Q: What is the target, and where does the binder sit?

A: It is a PilZ domain-containing protein from Sphingomonadales, possibly just one domain of it. The binder, a nanobody, meets a patch of strands and arginine-rich loops, mainly through CDR3. Every effect on binding described here, like every structure, is computed rather than measured.

Q: Here are the starting sequences, numbered sequentially along each chain rather than by an antibody scheme.

Target: MPNSVFANLDHVMRSRDPSVEQRRAKRHLVDLVSHVTARGQTHGVRVINISALGLMCRSDESLLTGERITIWLPVVKDYAAEIRWAENGRVGMEFLTPVSPRLYDAMMALIPPRQTAW

Nanobody: QVQLVESGGGLVQAGDSLRLSCAASGRTLSRYDMAWFRQAPGKEREFVAAISLNGGTTYYADSVRGRFTISKDNAKNTVNLRMNSLKSEDTAIYYCAAIPYFPGDVGPDPDDFLYWGQGTQVTVSS

Structure prediction before any mutation:
């Protein structure tokens, strides 16, 4: 008996592999003061751009590449992410689970857009 | 960590072609999205083009789409901008910029980019 339901679920789980850097989603420029919890400690960050797959923020604290953390975001609350890079006071992270389109739209309605720079 | 040096600027006539190059040192560009920005006198720095870390996706400002081509040579650690059908409005200092990968398209805001070159002047006379 083919187990197509189980095969489909397995496929969906494998398709969330974070190594697929070709996974690109529309990026939005934002200005959200928030916080990250890493190793039981919480510190402030400023989110400067975001997509359904991850975000970039400014941070004064050192975060380590590969470190799993939570970041607070409207609607989804403490959301799990993995640090992809941290350089020159900026940090890029990828969400462990992409934010669904419906939740992303709801979240973006509450996140301040970035004012025109300059 | 990453040093970027642009070259290839100069004075050309409208309708001419020109090729800018951005050489990187310190780190390989295979882990960076790359972009070109430009700034004309009295204007804000504006996005021109961007290319993903693996070279598979390119982005262009509407003002240059169809005329400019961005490319990336990770083996030579360079990013290039071929500029065809140049117009006087393309006159500007052109800057190369880099940002480490994250899972989103490359955006037009210069504040997102970590590393910048010194710029190269392109002047297009009529």
């Amino acid at each position: 008996m083919p187990n197509s339901v189980f095969a489909n679920l397995d496929h969906v789980m494998r398709s969330r592999d974070p190594s697929v850097e070709q996974r690109r989603a529309k990026r939005h420029l934002v200005d959200l003061v928030s916080h990250v919890t890493a190793r039981g400690q919480t510190h402030g960050v400023r989110v400067i751009n975001i997509s359904a797959l991850g975000l970039m923020c400014r941070s004064d604290e050192s975060l380590l590449t590969g470190e799993r953390i939570t970041i607070w975001l409207p609607v989804v609350k403490d959301y799990a992410a993995e640090i992809r890079w941290a350089e020159n006071g900026r940090v890029g992270m990828e969400f462990l689970t992409p934010v669904s389109p419906r939740l992303y739209d709801a979240m973006m309605a509450l996140i301040p857009p970035r004012q025109t720079a300059w | 960590q990453v040093q970027l040096v642009e070259s290839g600027g100069g004075l050309v006539q409208a309708g001419d072609s020109l090729r800018l190059s951005c050489a990187a040192s310190g780190r390989t560009l295979s882990r960076y999205d790359m972009a070109w920005f430009r700034q004309a006198p009295g204007k804000e720095r504006e996005f021109v083009a961007a290319i993903s870390l693996n070279g598979g996706t390119t982005y262009y400002a509407d003002s240059v789409r169809g005329r400019f081509t961005i490319s990336k040579d990770n083996a030579k650690n360079t990013v290039n901008l071929r500029m065809n059908s140049l117009k006087s409005e393309d006159t500007a200092i052109y800057y190369c910029a880099a940002i480490p990968y994250f899972p989103g398209d490359v955006g037009p805001d210069p504040d997102d980019f970590l590393y910048w070159g010194q710029g190269t002047q392109v002047t297009v006379s009529s």

What does the first trial, Y101W+V106L, do?

A: In CDR3, Y101 packs on target R24 and makes a backbone hydrogen bond to target W85, while V106 grazes target R24 and R27. The pair is predicted to improve binding and is kept. The pose shifts, and W101 retains that bond while lying against target R84, W85, G92, M93 and E94. Its larger ring may suit this surface, though L106, which only brushes R27, could contribute.

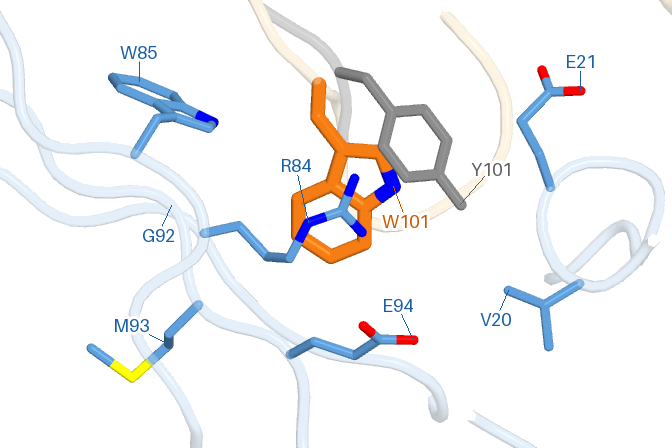
Y101W near target R84, W85 and M93, with the old side chain gray, the new one orange and target residues blue. Throughout, dashed lines are the polar contacts of just the one model drawn; some don't hold up in repeat predictions, and the text doesn't count them.

Q: What about P103V+D109S?

A: P103 rests on target R27, G54, L55 and M56, its backbone hydrogen-bonded to S51. D109 forms a salt bridge with target R114. Against the best design so far, this is predicted to impair binding, so it is dropped. In a shifted pose, V103 touches only target L53 and G54, and S109 meets target L29. Losing either proline's fit or the charge pair could be responsible.

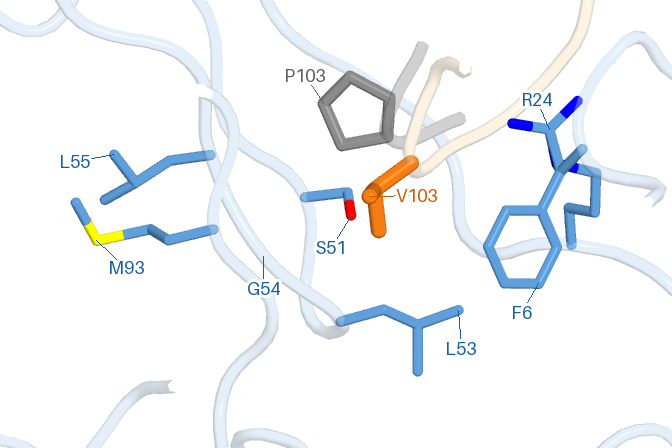
P103V near target S51, L53, G54 and L55.

Q: And L53A+W101P?

A: The binder's L53, in CDR2, has no steady contact, whereas W101 covers the surface around target W85. Binding is predicted to diminish, and neither mutation stays. A53 also makes no steady contact, and P101 keeps only the backbone bond, so the missing ring is the likelier cause.

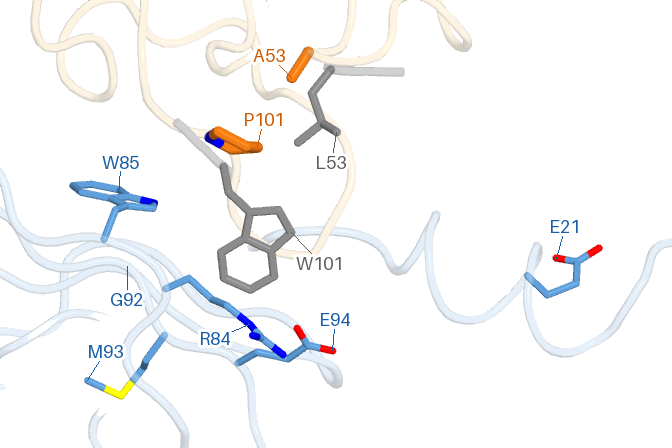
W101P and L53A, with target R84, W85 and M93.

Q: What happens with P108G?

A: P108, in CDR3, has no lasting contact with the target. This mutation is predicted to boost binding and is carried forward. G108 hardly reaches target R27, but the binder's D105 gains a salt bridge to that arginine and G107 a backbone hydrogen bond. Glycine's flexibility probably lets its neighbors settle.

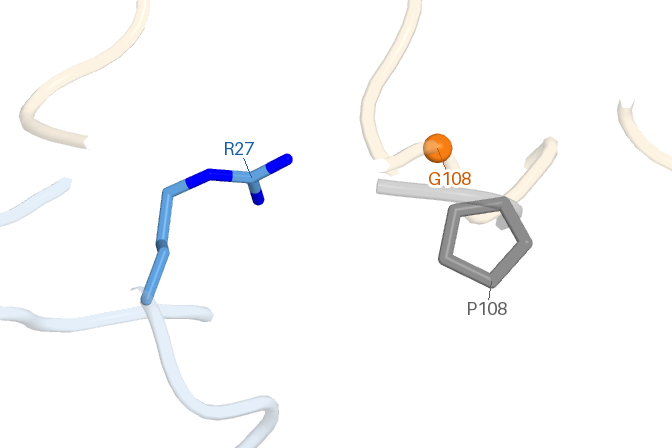
P108G beside target R27.

Q: How does F102L fare?

A: F102 lies against target R27 and M56. The swap is predicted to impair binding and is set aside. L102 reaches target L55, M56, W85 and G92 in a shifted pose, while W101 loses its packing on W85 and M93. That displacement may be the cost here.

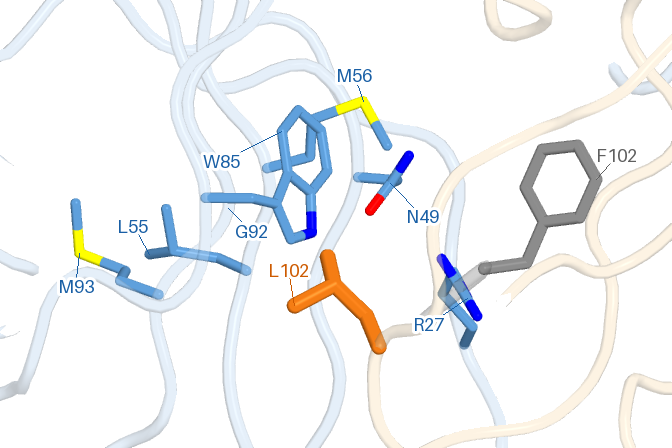
F102L near target R27, M56 and W85, with the old binder laid onto the new pose.

Q: What of G107I+Y115W?

A: G107's backbone hydrogen-bonds to target R27, and Y115 hydrogen-bonds to target E87. Together the mutations are predicted to diminish binding sharply, and both are discarded. Packing replaces both bonds, the pose moves, and W101 comes off target R84, W85 and M93. Either added bulk could be pushing the loop out of place.

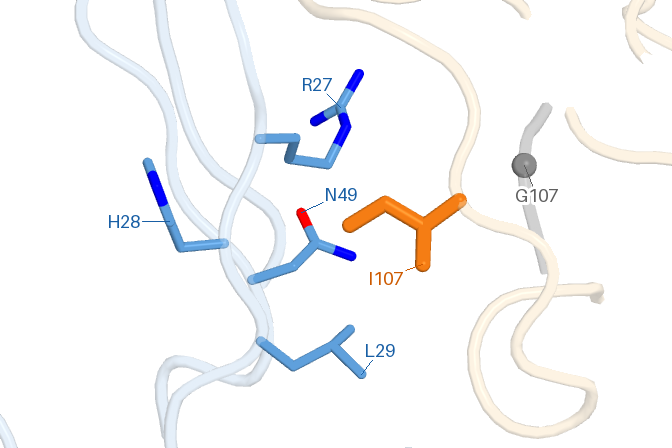
G107I near target R27, L29 and N49.

Q: And P103R+Y115F?

A: P103 sits against target G54, L55 and M56, and Y115 bonds to target E87. This trial is predicted to impair binding severely and is not kept. No reliable pose emerges, so contacts cannot explain it. A long, positive side chain may fit poorly so near target R27.

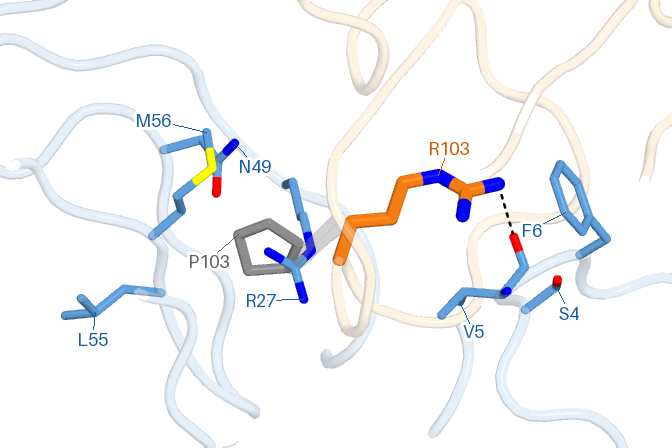
P103R near target R27, N49, L55 and M56.

Q: What does F102L+F113Y do?

A: F102 contacts target R27 and M56, while F113, late in CDR3, just brushes target R90. The combination is predicted to improve binding and becomes the best design so far. L102 packs on R27 and makes a backbone bond to target R24. Since F102L alone fared worse, F113Y appears to make the difference, but Y113 still only grazes R90, so the contacts don't show why.

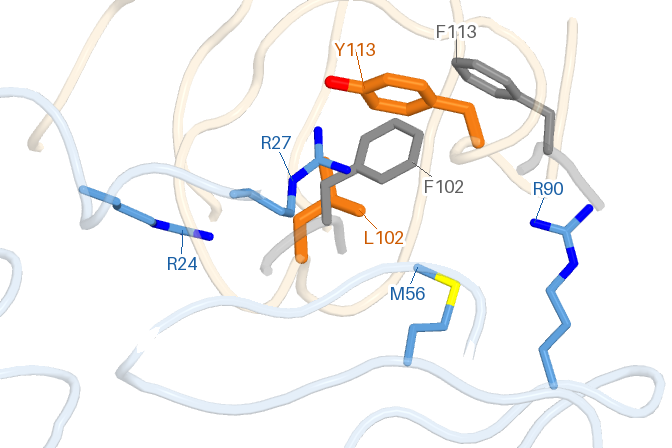
F102L and F113Y, with target R24, R27, M56 and R90.

Q: How about P100L+D105Y?

A: P100 rests on target W85. D105 pairs backbones with target A25, packs on K26, and holds R27 by a hydrogen bond and a salt bridge. Binding is predicted to diminish greatly, so the pair is dropped. There is no dependable pose to inspect. Losing either proline's rigidity or aspartate's charge might unsettle the loop.

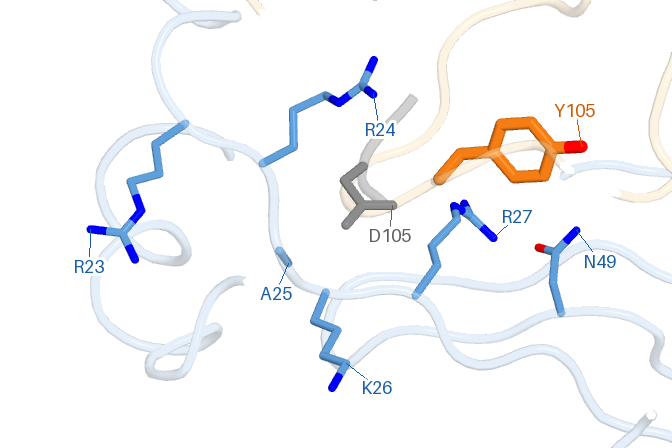
D105Y near target A25, K26 and R27.

Q: And D105E+Y113F?

A: D105 grips target A25, K26 and R27, while Y113 skims target R90. These mutations are predicted to impair binding heavily and are left behind. E105 keeps its backbone bonds but loses the salt bridge, F113 makes a backbone bond to R90, and W101 loses packing on target W85. Glutamate may be too long, though the reversal at 113 could also matter.

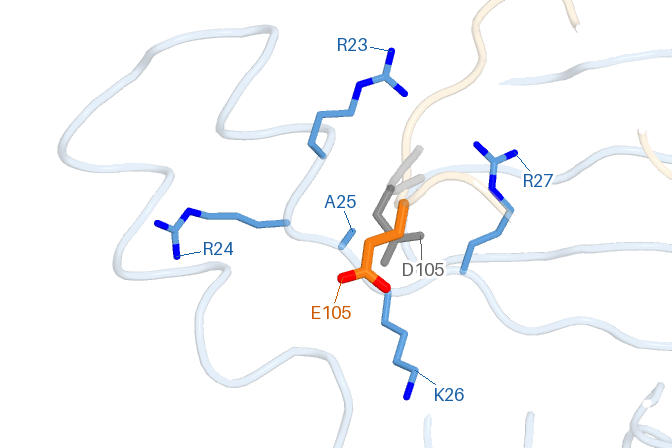
D105E near target A25, K26 and R27.

Q: What comes of L53Y+Y113F?

A: The binder's L53 now grazes target R24 and R84, and Y113 grazes target R90. A steep drop in binding is predicted, and neither is retained. Y53 finds no steady partner, F113 again bonds to R90, and the shifted pose breaks the salt bridge from binder D33 to target R24. Both trials containing Y113F fare badly, which hints that tyrosine matters without isolating it.

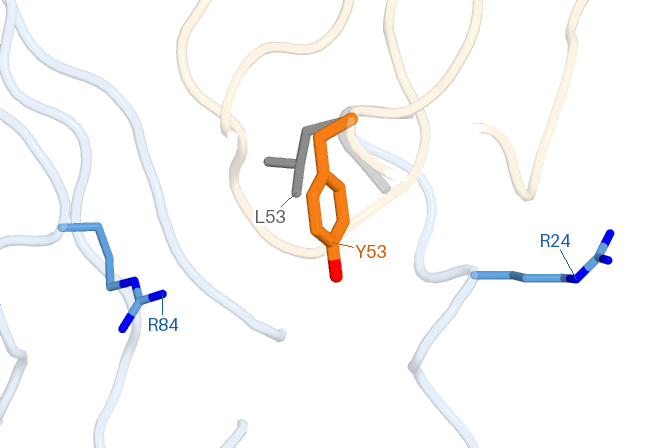
L53Y near target R24 and R84.

Q: What about I99V+D111E?

A: In CDR3, I99 packs on target M56 and W85, and D111 makes a backbone bond to target R90. This pair is predicted to boost binding and is adopted. V99 keeps only W85, while E111 packs on target I48 and forms salt bridges with R58 and R114. Glutamate's longer reach is a plausible reason, though neither mutation is tried alone.

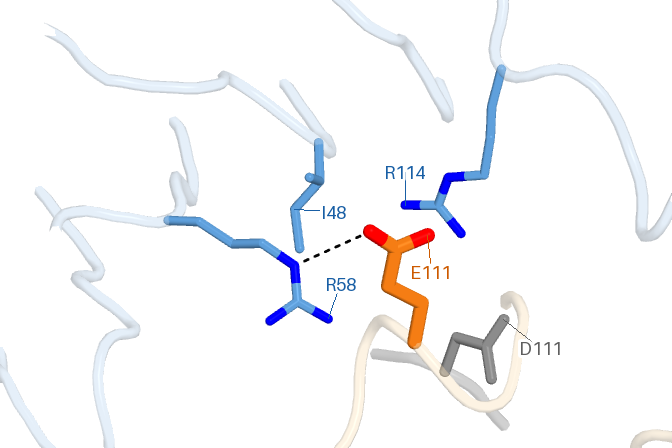
D111E near target I48, R58 and R114.

Q: And Y115F by itself?

A: Y115 hydrogen-bonds to target E87. The mutation is predicted to leave binding about the same, and tyrosine stays. F115 packs on E87 instead, so the hydroxyl seems dispensable. That points toward P103R as the trouble in their earlier pairing.

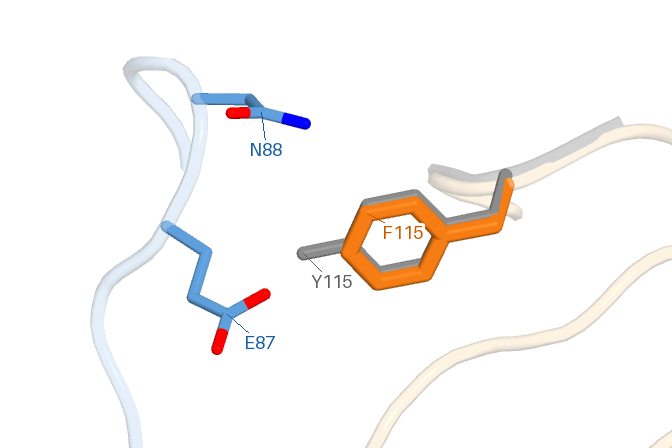
Y115F near target E87 and N88.

Q: What does P103E+G104N do?

A: P103 nestles among target R27, N49, G54, L55 and M56 and bonds to S51. G104's backbone bonds to target R24. The mutations are predicted to diminish binding strongly and are rejected. The pose shifts, and N104 adds a hydrogen bond to N49, but E103 loses proline's contacts and lands by target E94. Repulsion between like charges may contribute, as may the loss of glycine's flexibility.

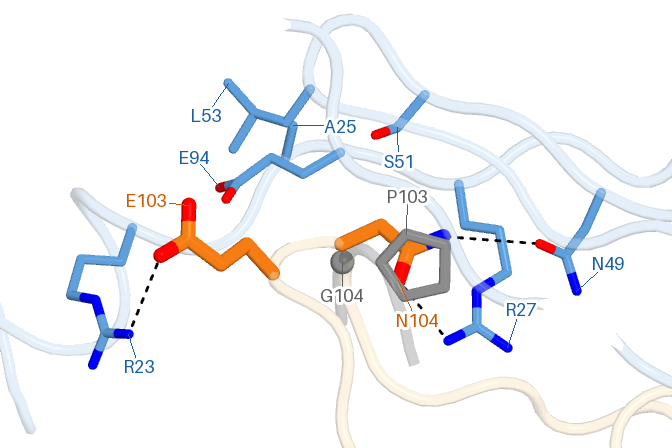
P103E and G104N near target R27, N49 and E94, with the old binder laid onto the new pose.

Q: How does L102D turn out?

A: L102 packs on target R27 and makes a backbone bond to target R24. Aspartate is predicted to impair binding badly, so leucine remains. D102 gains a salt bridge with R27, but W101 and L114 lose packing on target W85, and P103 on target M56. The charge pair apparently cannot repay that lost packing.

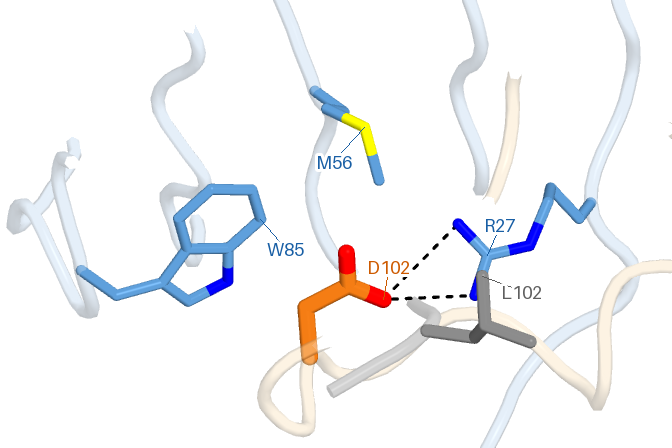
L102D near target R27, M56 and W85, with the old binder laid onto the new pose.

Q: And D105V?

A: D105 pairs backbones with target A25, packs on K26 and R27, and hydrogen-bonds to R27. Valine is predicted to diminish binding drastically and is not kept. V105 holds A25 and K26 but releases R27, and in the shifted pose W101 loses packing on target R84 and W85. With tyrosine and glutamate also in failing trials, this spot seems to need a short, acidic side chain.

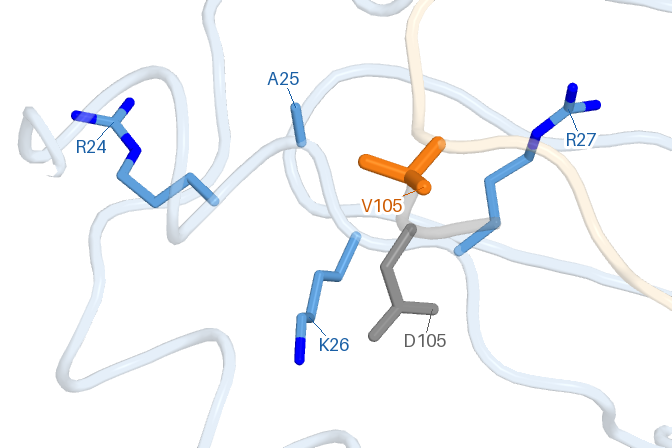
D105V near target A25, K26 and R27.

Q: Which design is best overall?

A: The one carrying I99V+Y101W+F102L+V106L+P108G+D111E+F113Y. It is predicted to bind far better than the start, with a confidently modelled interface.

Final nanobody: QVQLVESGGGLVQAGDSLRLSCAASGRTLSRYDMAWFRQAPGKEREFVAAISLNGGTTYYADSVRGRFTISKDNAKNTVNLRMNSLKSEDTAIYYCAAVPWLPGDLGGDPEDYLYWGQGTQVTVSS

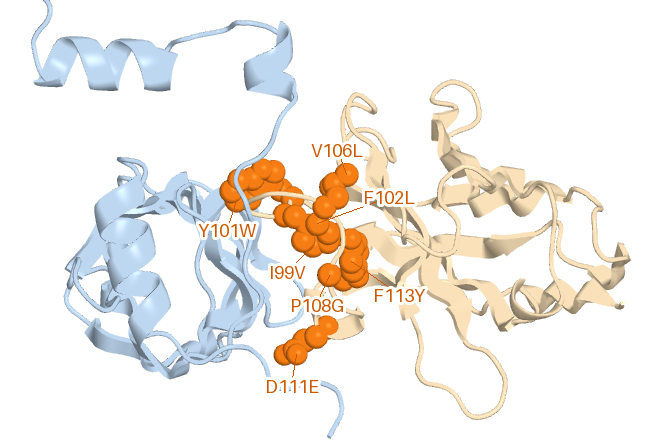
The whole final complex, with the target pale blue, the binder pale orange and side chains that differ from the start as orange spheres.

Q: What does this target want from a binder?

A: The predictions favor a CDR3 that covers target W85 and its neighbors with tryptophan at 101, supported by V99, P100 and L114. They favor proline at 103 against target G54 to M56, aspartate at 105 on target A25 to R27, and a flexible glycine at 108. Acidic side chains at 109, 111 and 112 meet the target's arginines, with glutamate at 111 reaching both R58 and R114. Leucine at 102 is favored together with tyrosine at 113, while 115 accepts tyrosine or phenylalanine.

They argue against aspartate at 102 or replacing D105 and, less firmly because those mutations come in pairs, against charge at 103 or bulk at 104 and 107. New contacts tend not to pay when W101 loses its packing on target W85.